A nanobody against archaeal TATA-box-binding protein

Target, TATA-box-binding protein from Archaea (possibly a single domain): MKRINFRIENIVASANLGMELDLYTLGKKLANVEYEPEQFPGAILKLRNPRASLLLFKNGKIICTGCRTEKEVRKAINQAVAILRKAQKK

Starting nanobody (VHH): DVQLQASGGGSVQAGGSLRLSCVASQNIRYPLMMGWYRQVPGSQRERVALIAIDYIGYAGSVEGRFTISRDNAKNSIYLQMNNLKPEDSAVYYCRAYQWDSYWGQGTQVTVSS

This is the structural model for those sequences.
């Protein structure tokens, strides 16, 4: 039987950041965060390197999509944590 | 290019049921979020139901009557609409959100009293 080649087209991952997120403040402070609670009760953070979209909830749950490797997922989540922690100081 | 195909609309009497379907094209696989929105002429498009991993949410006006579901194998979402009311009459649009937002062309639902 021939070996089957495959390619990962998208990885969807979830994580808990262990902190509450102030989605209103994040949407105001960060140009790459979209928060429109009448359209969706979470916020969307867009990253470029790696290219990923993250759904953010007030309770600190996030959903990351758009990455094609586990390494990219780790990079995207780590970037998100750094961005969100910095924006929520003060 | 049509990225999302919505279908299943039609005319029904109040109290009736309809099931909407939305098939996403192959280049939109496992989006961050999908959902249904509706619009009557002269009004803004309003959220009806959203689905993401570990999340389902409804507008208060449809909760208990409408059910959103997903079939990842068919790259599709559905909206089961029960106990329809005349105020549910609208064009229903499906939406997929990944990096960009994609909209379907809409399907008309008309509920007569």

The site is a β-sheet face of the target and its adjoining loops. The strands present hydrophobic Val12, Ile44, Leu55, Phe57 and Ile63 beside polar Ser14, Lys46, Ser53, Lys61 and Thr65, while the loops contribute Asn10, Gln39, Phe40, Pro41 and Arg51. In the starting nanobody, CDR1 lies across the sheet, CDR2 reaches target Phe40 and Lys61, and CDR3 runs along target Lys46 and Ser53. Numbering is sequential along each chain rather than by an antibody scheme.

All structures and binding outcomes here are computed predictions, not measurements. Each variant is made from, and compared with, the best design so far.

Variant 1. With Q98R in CDR3, the nanobody is expected to bind about as well as before. Both Gln98 and Arg98 hydrogen-bond to target Ser53 through the backbone, an interaction that needs no particular side chain. The starting design is retained.

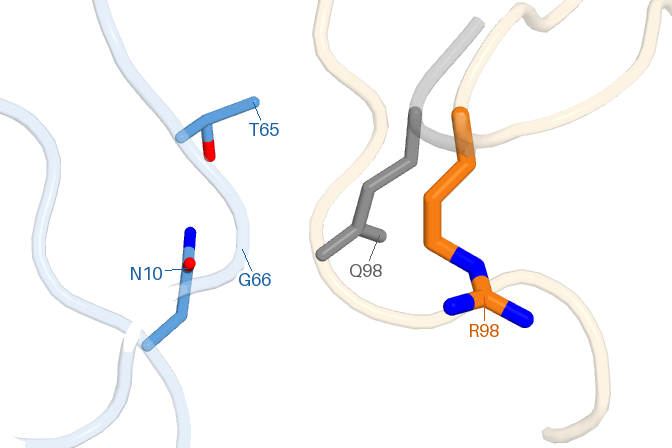
Q98R near target Asn10, Thr65 and Gly66, with the old side chain gray, the new one orange and target residues blue. Each close-up shows one of several predicted models, with close polar atoms joined by dashes; only those that persist from model to model count as bonds in the text.

Variant 2. Combining R29S, M33L, G57D and W99Y gives what is expected to be a much stronger binder. Ser29 forms a backbone hydrogen bond to target Asn10, which Arg29 only grazed. Leu33 keeps target Phe40 and adds target Leu55, and Asp57 meets target Pro41 where glycine had no steady partner. Tyr99 gives up target Arg48 but hydrogen-bonds to the backbone of target Leu47. The gain cannot be assigned to one mutation, and all four are carried forward.

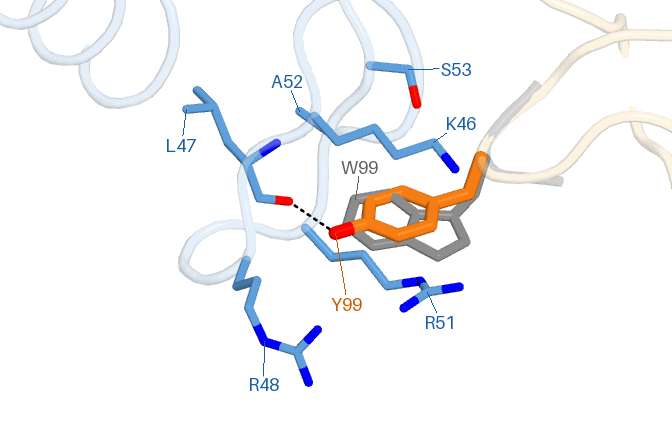
W99Y beside target Lys46, Leu47, Arg48, Arg51 and Ala52.

Variant 3. R95H is expected to yield a weaker binder and is not kept. Arg95 only brushes target Gln39, and His95 makes no lasting contact. So small a change at the interface does not explain the result.

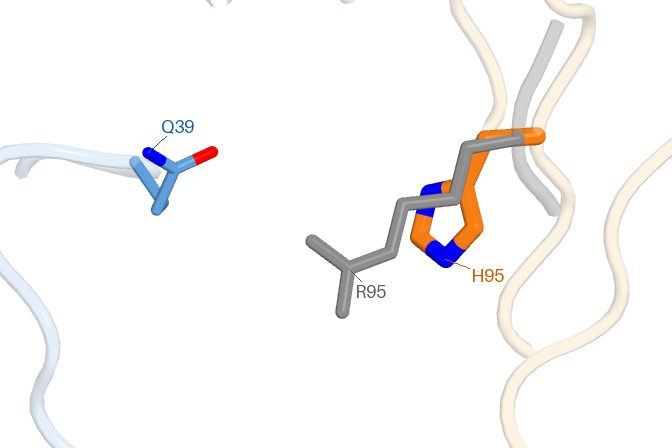
R95H near target Gln39.

Variant 4. Together, I53A, Y55F, Y97T and Y99V are expected to make a much weaker binder. Ala53 no longer reaches target Val12, Thr97 scarcely meets target Ile44, and Val99 loses side-chain contact with target Lys46, Leu47 and Ala52. Phe55 preserves the contacts of tyrosine. Binder Asp100 also loses its salt bridge to target Lys46. Shrinking several side chains probably leaves too much surface uncovered, and the set is dropped.

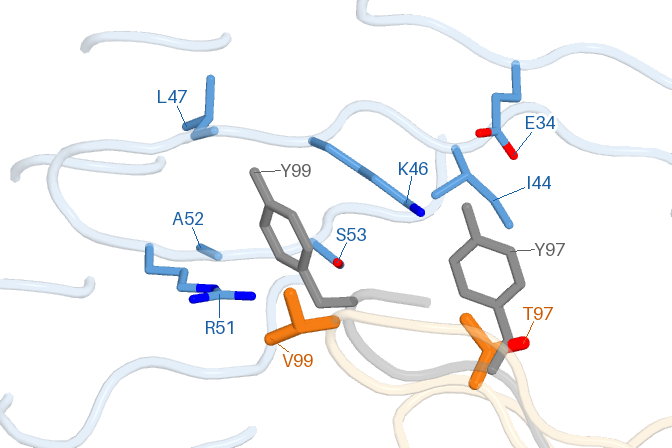
Y99V and Y97T with target Ile44, Lys46, Leu47, Arg51 and Ala52.

Variant 5. A stronger binder is expected from P31M with Y99F. Neither residue at position 31 steadily touches the target. Phe99 forfeits the hydrogen bond to target Leu47 but now rests against target Ser53 and Gly66, alongside Arg51 and Ala52. In CDR1, Tyr30 gains a backbone hydrogen bond to target Thr65 and Leu32 reaches target Cys64, although the Ser29 hydrogen bond and Asp100 salt bridge are lost. Removing proline may let the loop settle differently, but the two effects are not separated. Both mutations are kept.

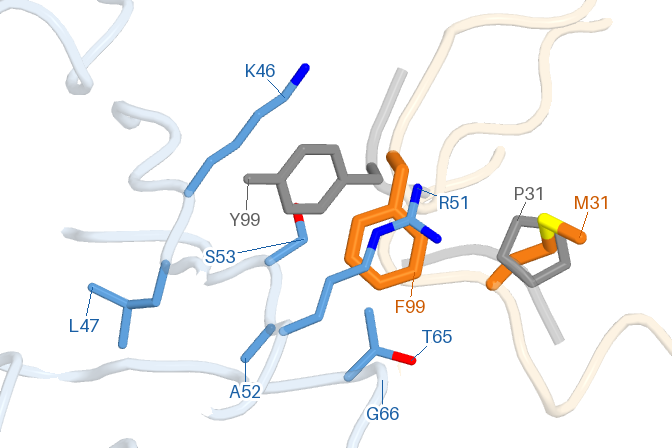
Y99F and P31M with target Arg51, Ala52, Ser53, Thr65 and Gly66.

Variant 6. The pair L32W and L33M is expected to produce a much weaker binder. Leu32 nestles against target Ser53, Leu54, Leu55, Ile63, Cys64 and Thr65. Trp32 adds target Ile44 and a hydrogen bond to Thr65, but loses Ser53, Leu54, Ile63 and Cys64. Met33 loses target Leu55, and binder Tyr30 its bond to target Thr65. The indole may be too bulky to seat here, and both leucines stay.

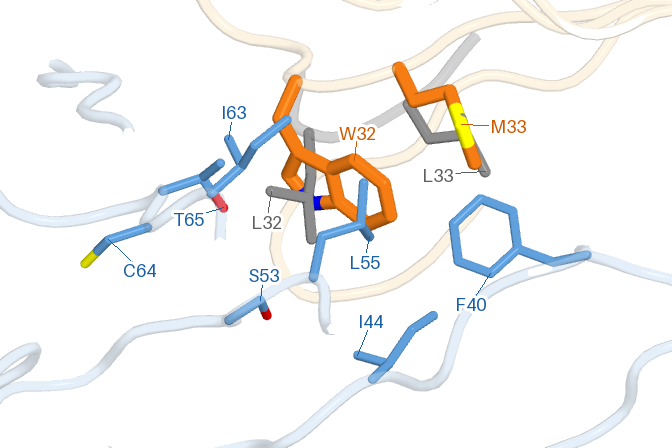
L32W and L33M against target Phe40, Ile44, Leu55, Ile63 and Thr65.

Variant 7. Q98R, made in the current background, is expected to give a stronger binder. Gln98 by now hydrogen-bonds to target Asn10 and Thr65. Arg98 keeps the Asn10 bond and the backbone bond to target Ser53 while releasing Thr65, and neighboring Asp100 regains its salt bridge to target Lys46. That indirect effect may account for the gain. The mutation, neutral in variant 1, is adopted, showing how much its value depends on context.

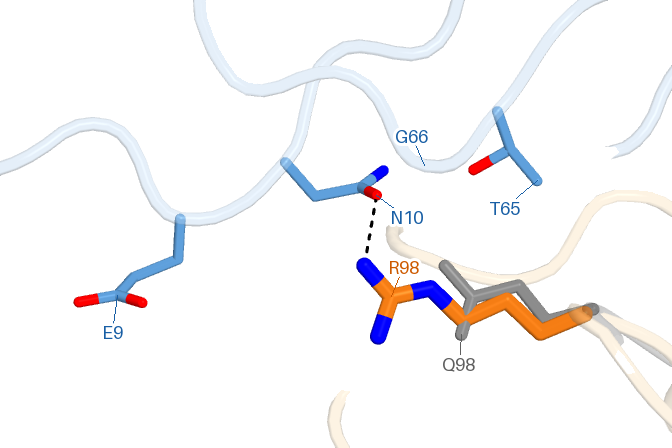
Q98R beside target Glu9, Asn10, Thr65 and Gly66.

Variant 8. With L32I and Y55S, the design is expected to be a much weaker binder. Ile32 misses target Ile63 and Cys64, while Ser55 abandons the rings of target Phe40 and Phe57 and only skims Lys61. Binder Asp54 loses hydrogen bonds to target Ser14 and Lys61. Altered branching and the missing aromatic ring could both contribute, and neither mutation is retained.

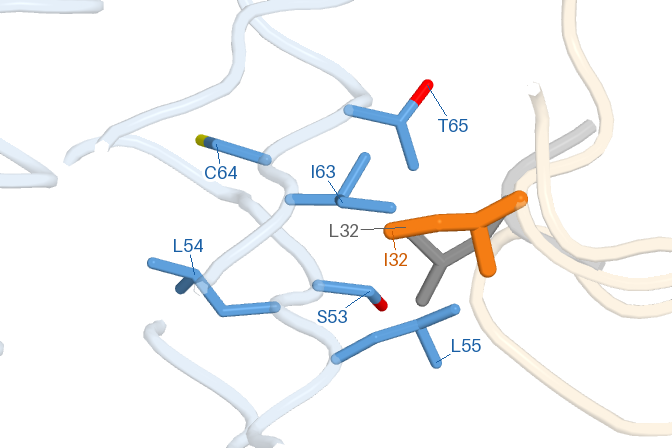
L32I against target Ser53, Leu55, Ile63, Cys64 and Thr65.

Variant 9. R98L is expected to result in a weaker binder. The backbone bond to target Ser53 survives, but leucine cannot hydrogen-bond through its side chain, and the link to target Asn10 disappears. This suggests a preference for a polar group here, so Arg98 remains.

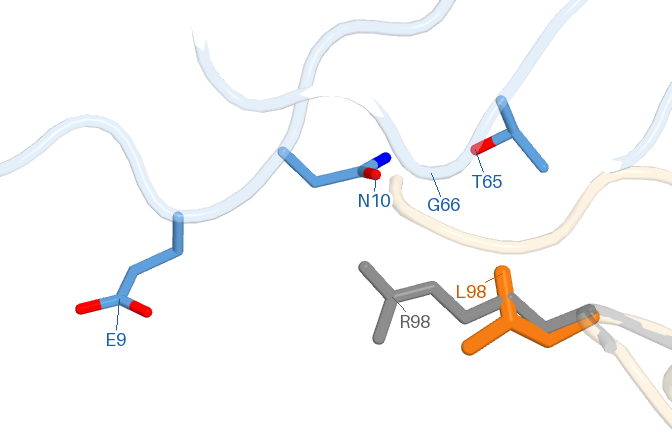
R98L near target Asn10 and Thr65.

Variant 10. A much weaker binder is expected when L33K accompanies Y97A. No reliable bound arrangement emerges, so new contacts cannot be described. Leu33 had lain against target Phe40 and Leu55, and Tyr97 against target Ile44. Placing a charge on the first patch and uncovering the second are both plausible costs. The pair is discarded.

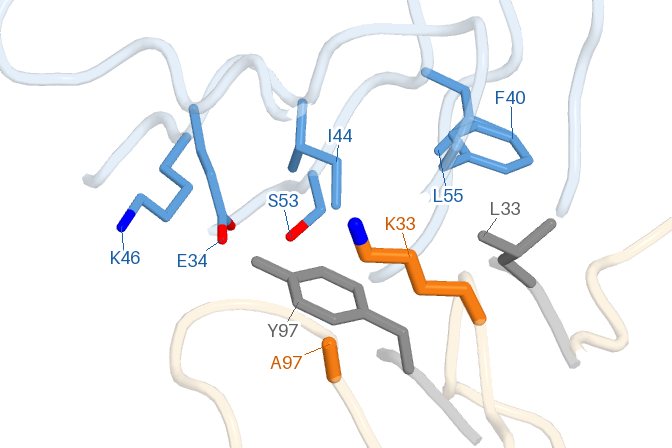
L33K and Y97A with target Phe40, Ile44 and Leu55.

Variant 11. R95Y is expected to leave binding essentially unchanged, and the best design so far stands. Like histidine in variant 3, tyrosine gives up the glancing contact with target Gln39. The contacts do not reveal why the two replacements fare differently.

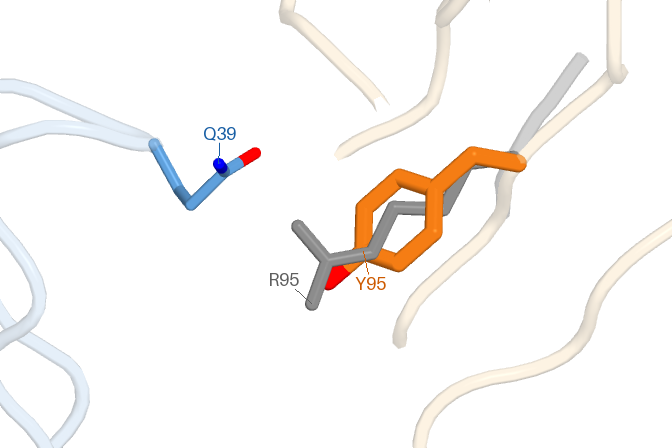
R95Y near target Gln39.

Variant 12. The nanobody carrying D54I and Y55I is expected to be a much weaker binder. Asp54 had hydrogen-bonded to target Ser14 and held target Lys61 by a salt bridge and a backbone bond, whereas Ile54 finds no steady partner. Ile55 keeps target Phe57 but loses Phe40, and CDR1 contacts thin as well. CDR2 appears to lose both a polar anchor and aromatic cover, and the mutations are set aside.

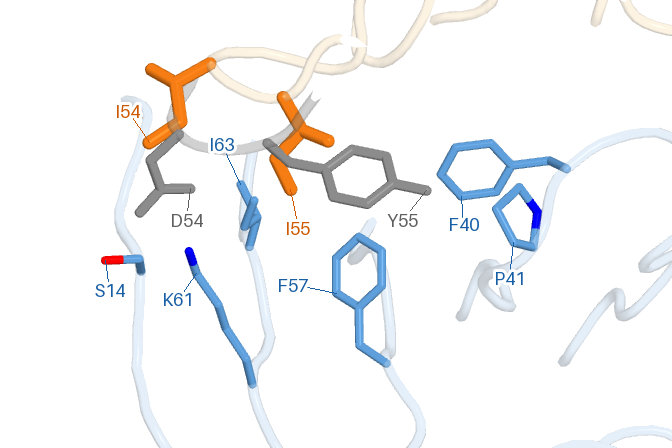
Y55I and D54I with target Ser14, Phe40, Phe57 and Lys61.

Variant 13. L50W is expected to make the design a weaker binder. Leu50 touches target Phe40, and Trp50 extends to target Pro41 and Phe57 as well. However, binder Asp54 loses its salt bridge and backbone bond to target Lys61. The larger ring seems to gain surface at the expense of that anchor, so leucine is retained.

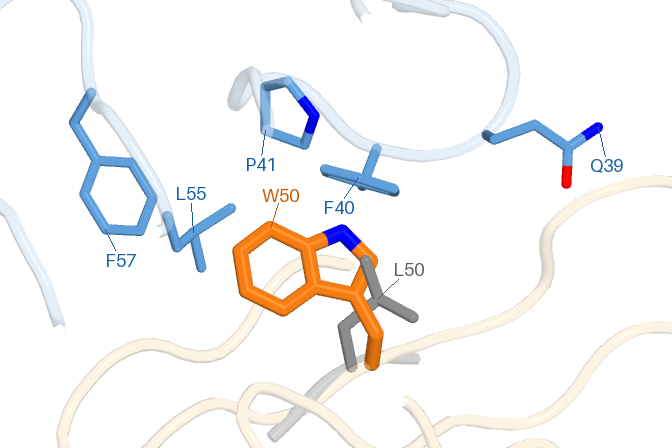
L50W against target Phe40, Pro41 and Phe57.

Variant 14. On its own, L33D is expected to give a much weaker binder, and it is not adopted. As with the Lys33 variant, no trustworthy complex is predicted. A carboxylate replacing leucine beside target Phe40 and Leu55 would probably shed water without finding a compensating partner.

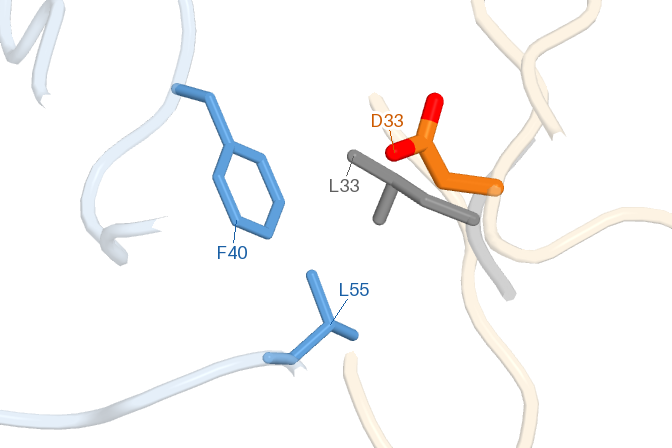
L33D beside target Phe40 and Leu55.

Variant 15. L32Y plus D54L is expected to be a much weaker binder. Like tryptophan, Tyr32 reaches target Ile44 but loses target Leu54, Ile63 and Cys64. Leu54 of the binder trades the bonds to target Ser14 and Lys61 for nonpolar contact with target Val12 and Ile63. New hydrogen bonds elsewhere, including binder Tyr30 to target Glu9, apparently do not compensate. Neither mutation is kept.

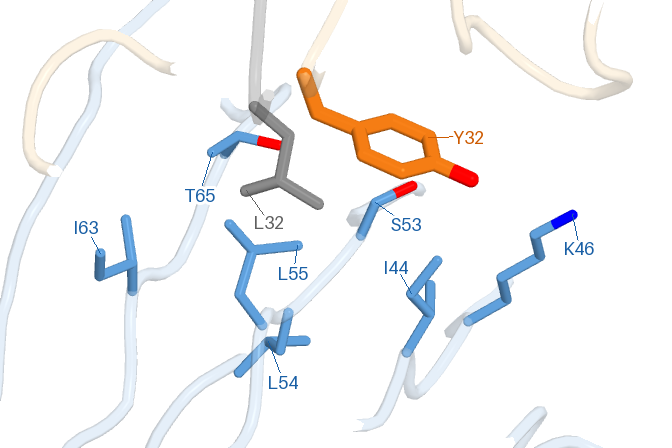
L32Y against target Ile44, Ser53, Leu55, Ile63 and Thr65.

Variant 16. Y30S, I53L, R98L and F99W are jointly expected to yield a much weaker binder. Ser30 loses target Glu9, Leu98 the bond to target Asn10, and Trp99 target Gly66, while Leu53 keeps the partners of isoleucine. Binder Leu32, Leu33 and Asp54 also lose target Cys64, Leu55 and Ser14, respectively. Only R98L has been tested alone, and its smaller cost suggests the others contribute. The set is rejected.

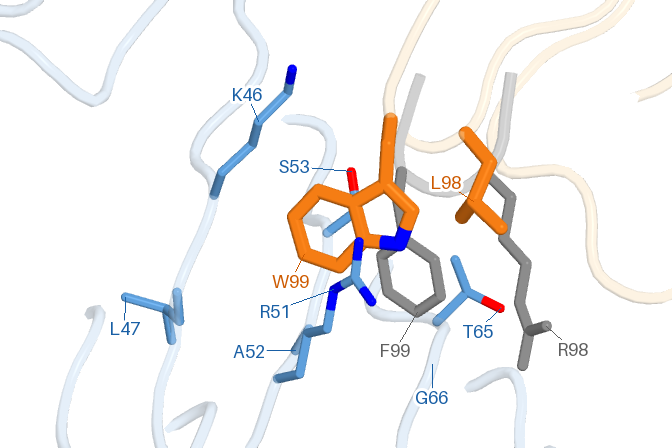
F99W and R98L with target Lys46, Arg51, Ala52, Ser53 and Gly66.

Variant 17. From A52P, a much weaker binder is expected. Binder Ala52 lightly touches target Leu55 and Ile63, whereas proline meets target Phe40. The same Leu32, Leu33 and Asp54 contacts vanish as in variant 16. Proline restricts the backbone and lacks an amide hydrogen, so it may distort CDR2 and shift its neighbors. Alanine stays.

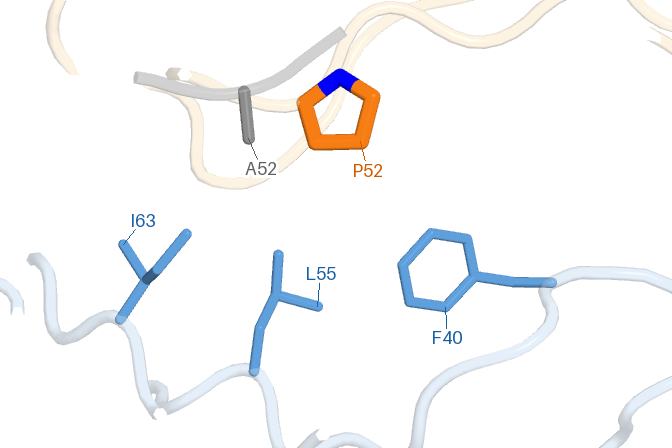
A52P near target Phe40, Leu55 and Ile63.

Variant 18. S29L, Y30S, I53L and F99Y together are expected to give a much weaker binder. Positions 29 and 53 keep their partners, but Ser30 loses target Glu9 and the backbone bond to target Thr65. Tyr99 restores the bond to target Leu47 while leaving Gly66. Contacts with target Cys64, Leu55 and Ser14 again diminish. Y30S and I53L are shared with variant 16, which makes them suspects, though neither is isolated. None of the four is carried forward.

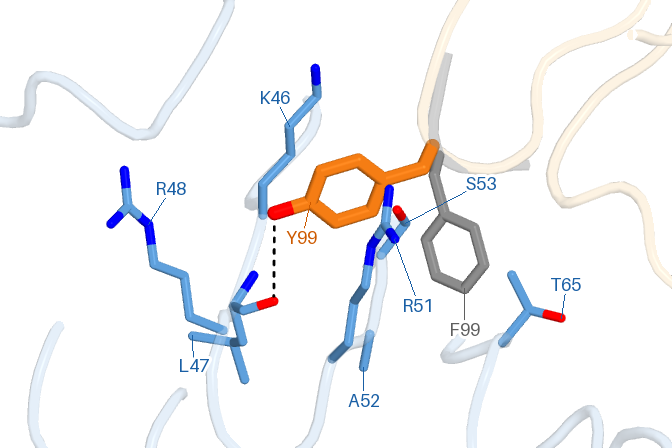
F99Y beside target Lys46, Leu47, Arg51 and Ala52.

The best design overall is variant 7, which carries R29S, P31M, M33L, G57D, Q98R and W99F. It has a confidently modelled interface and is expected to be a much stronger binder than the starting nanobody.

Final sequence: DVQLQASGGGSVQAGGSLRLSCVASQNISYMLLMGWYRQVPGSQRERVALIAIDYIDYAGSVEGRFTISRDNAKNSIYLQMNNLKPEDSAVYYCRAYRFDSYWGQGTQVTVSS

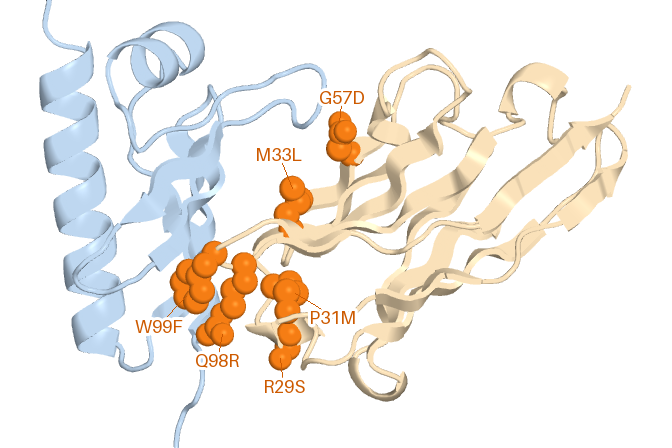
The final complex, with the target pale blue, the binder pale orange and side chains that differ from the start as orange spheres.

For this target, the predictions favor a closely fitted hydrophobic center: binder Leu32 on the sheet around target Leu55, Ile63 and Cys64, and binder Leu33 against target Phe40 and Leu55. Around it they favor aromatic residues, with binder Tyr30 at target Glu9 and Asn10, Tyr55 at target Phe40 and Phe57, Tyr97 at target Ile44, and Phe99 at target Arg51 and Ala52. Binder Ile53 covers target Val12 and Ile63. Polar anchors complete the interface: binder Asp54 to target Ser14 and Lys61, Arg98 to target Asn10, and Asp100 to target Lys46, with CDR3 backbone bonds to target Lys46 and Ser53.

Single mutations argue against aspartate at binder position 33, tryptophan at 50, proline at 52, histidine at 95 and leucine at 98. Combined mutations suggest, less directly, avoiding large rings or altered branching at 32, lysine at 33, nonpolar residues at 54, and small replacements for the aromatic residues. Added contact is not favored when it displaces these central leucine contacts or the polar anchors.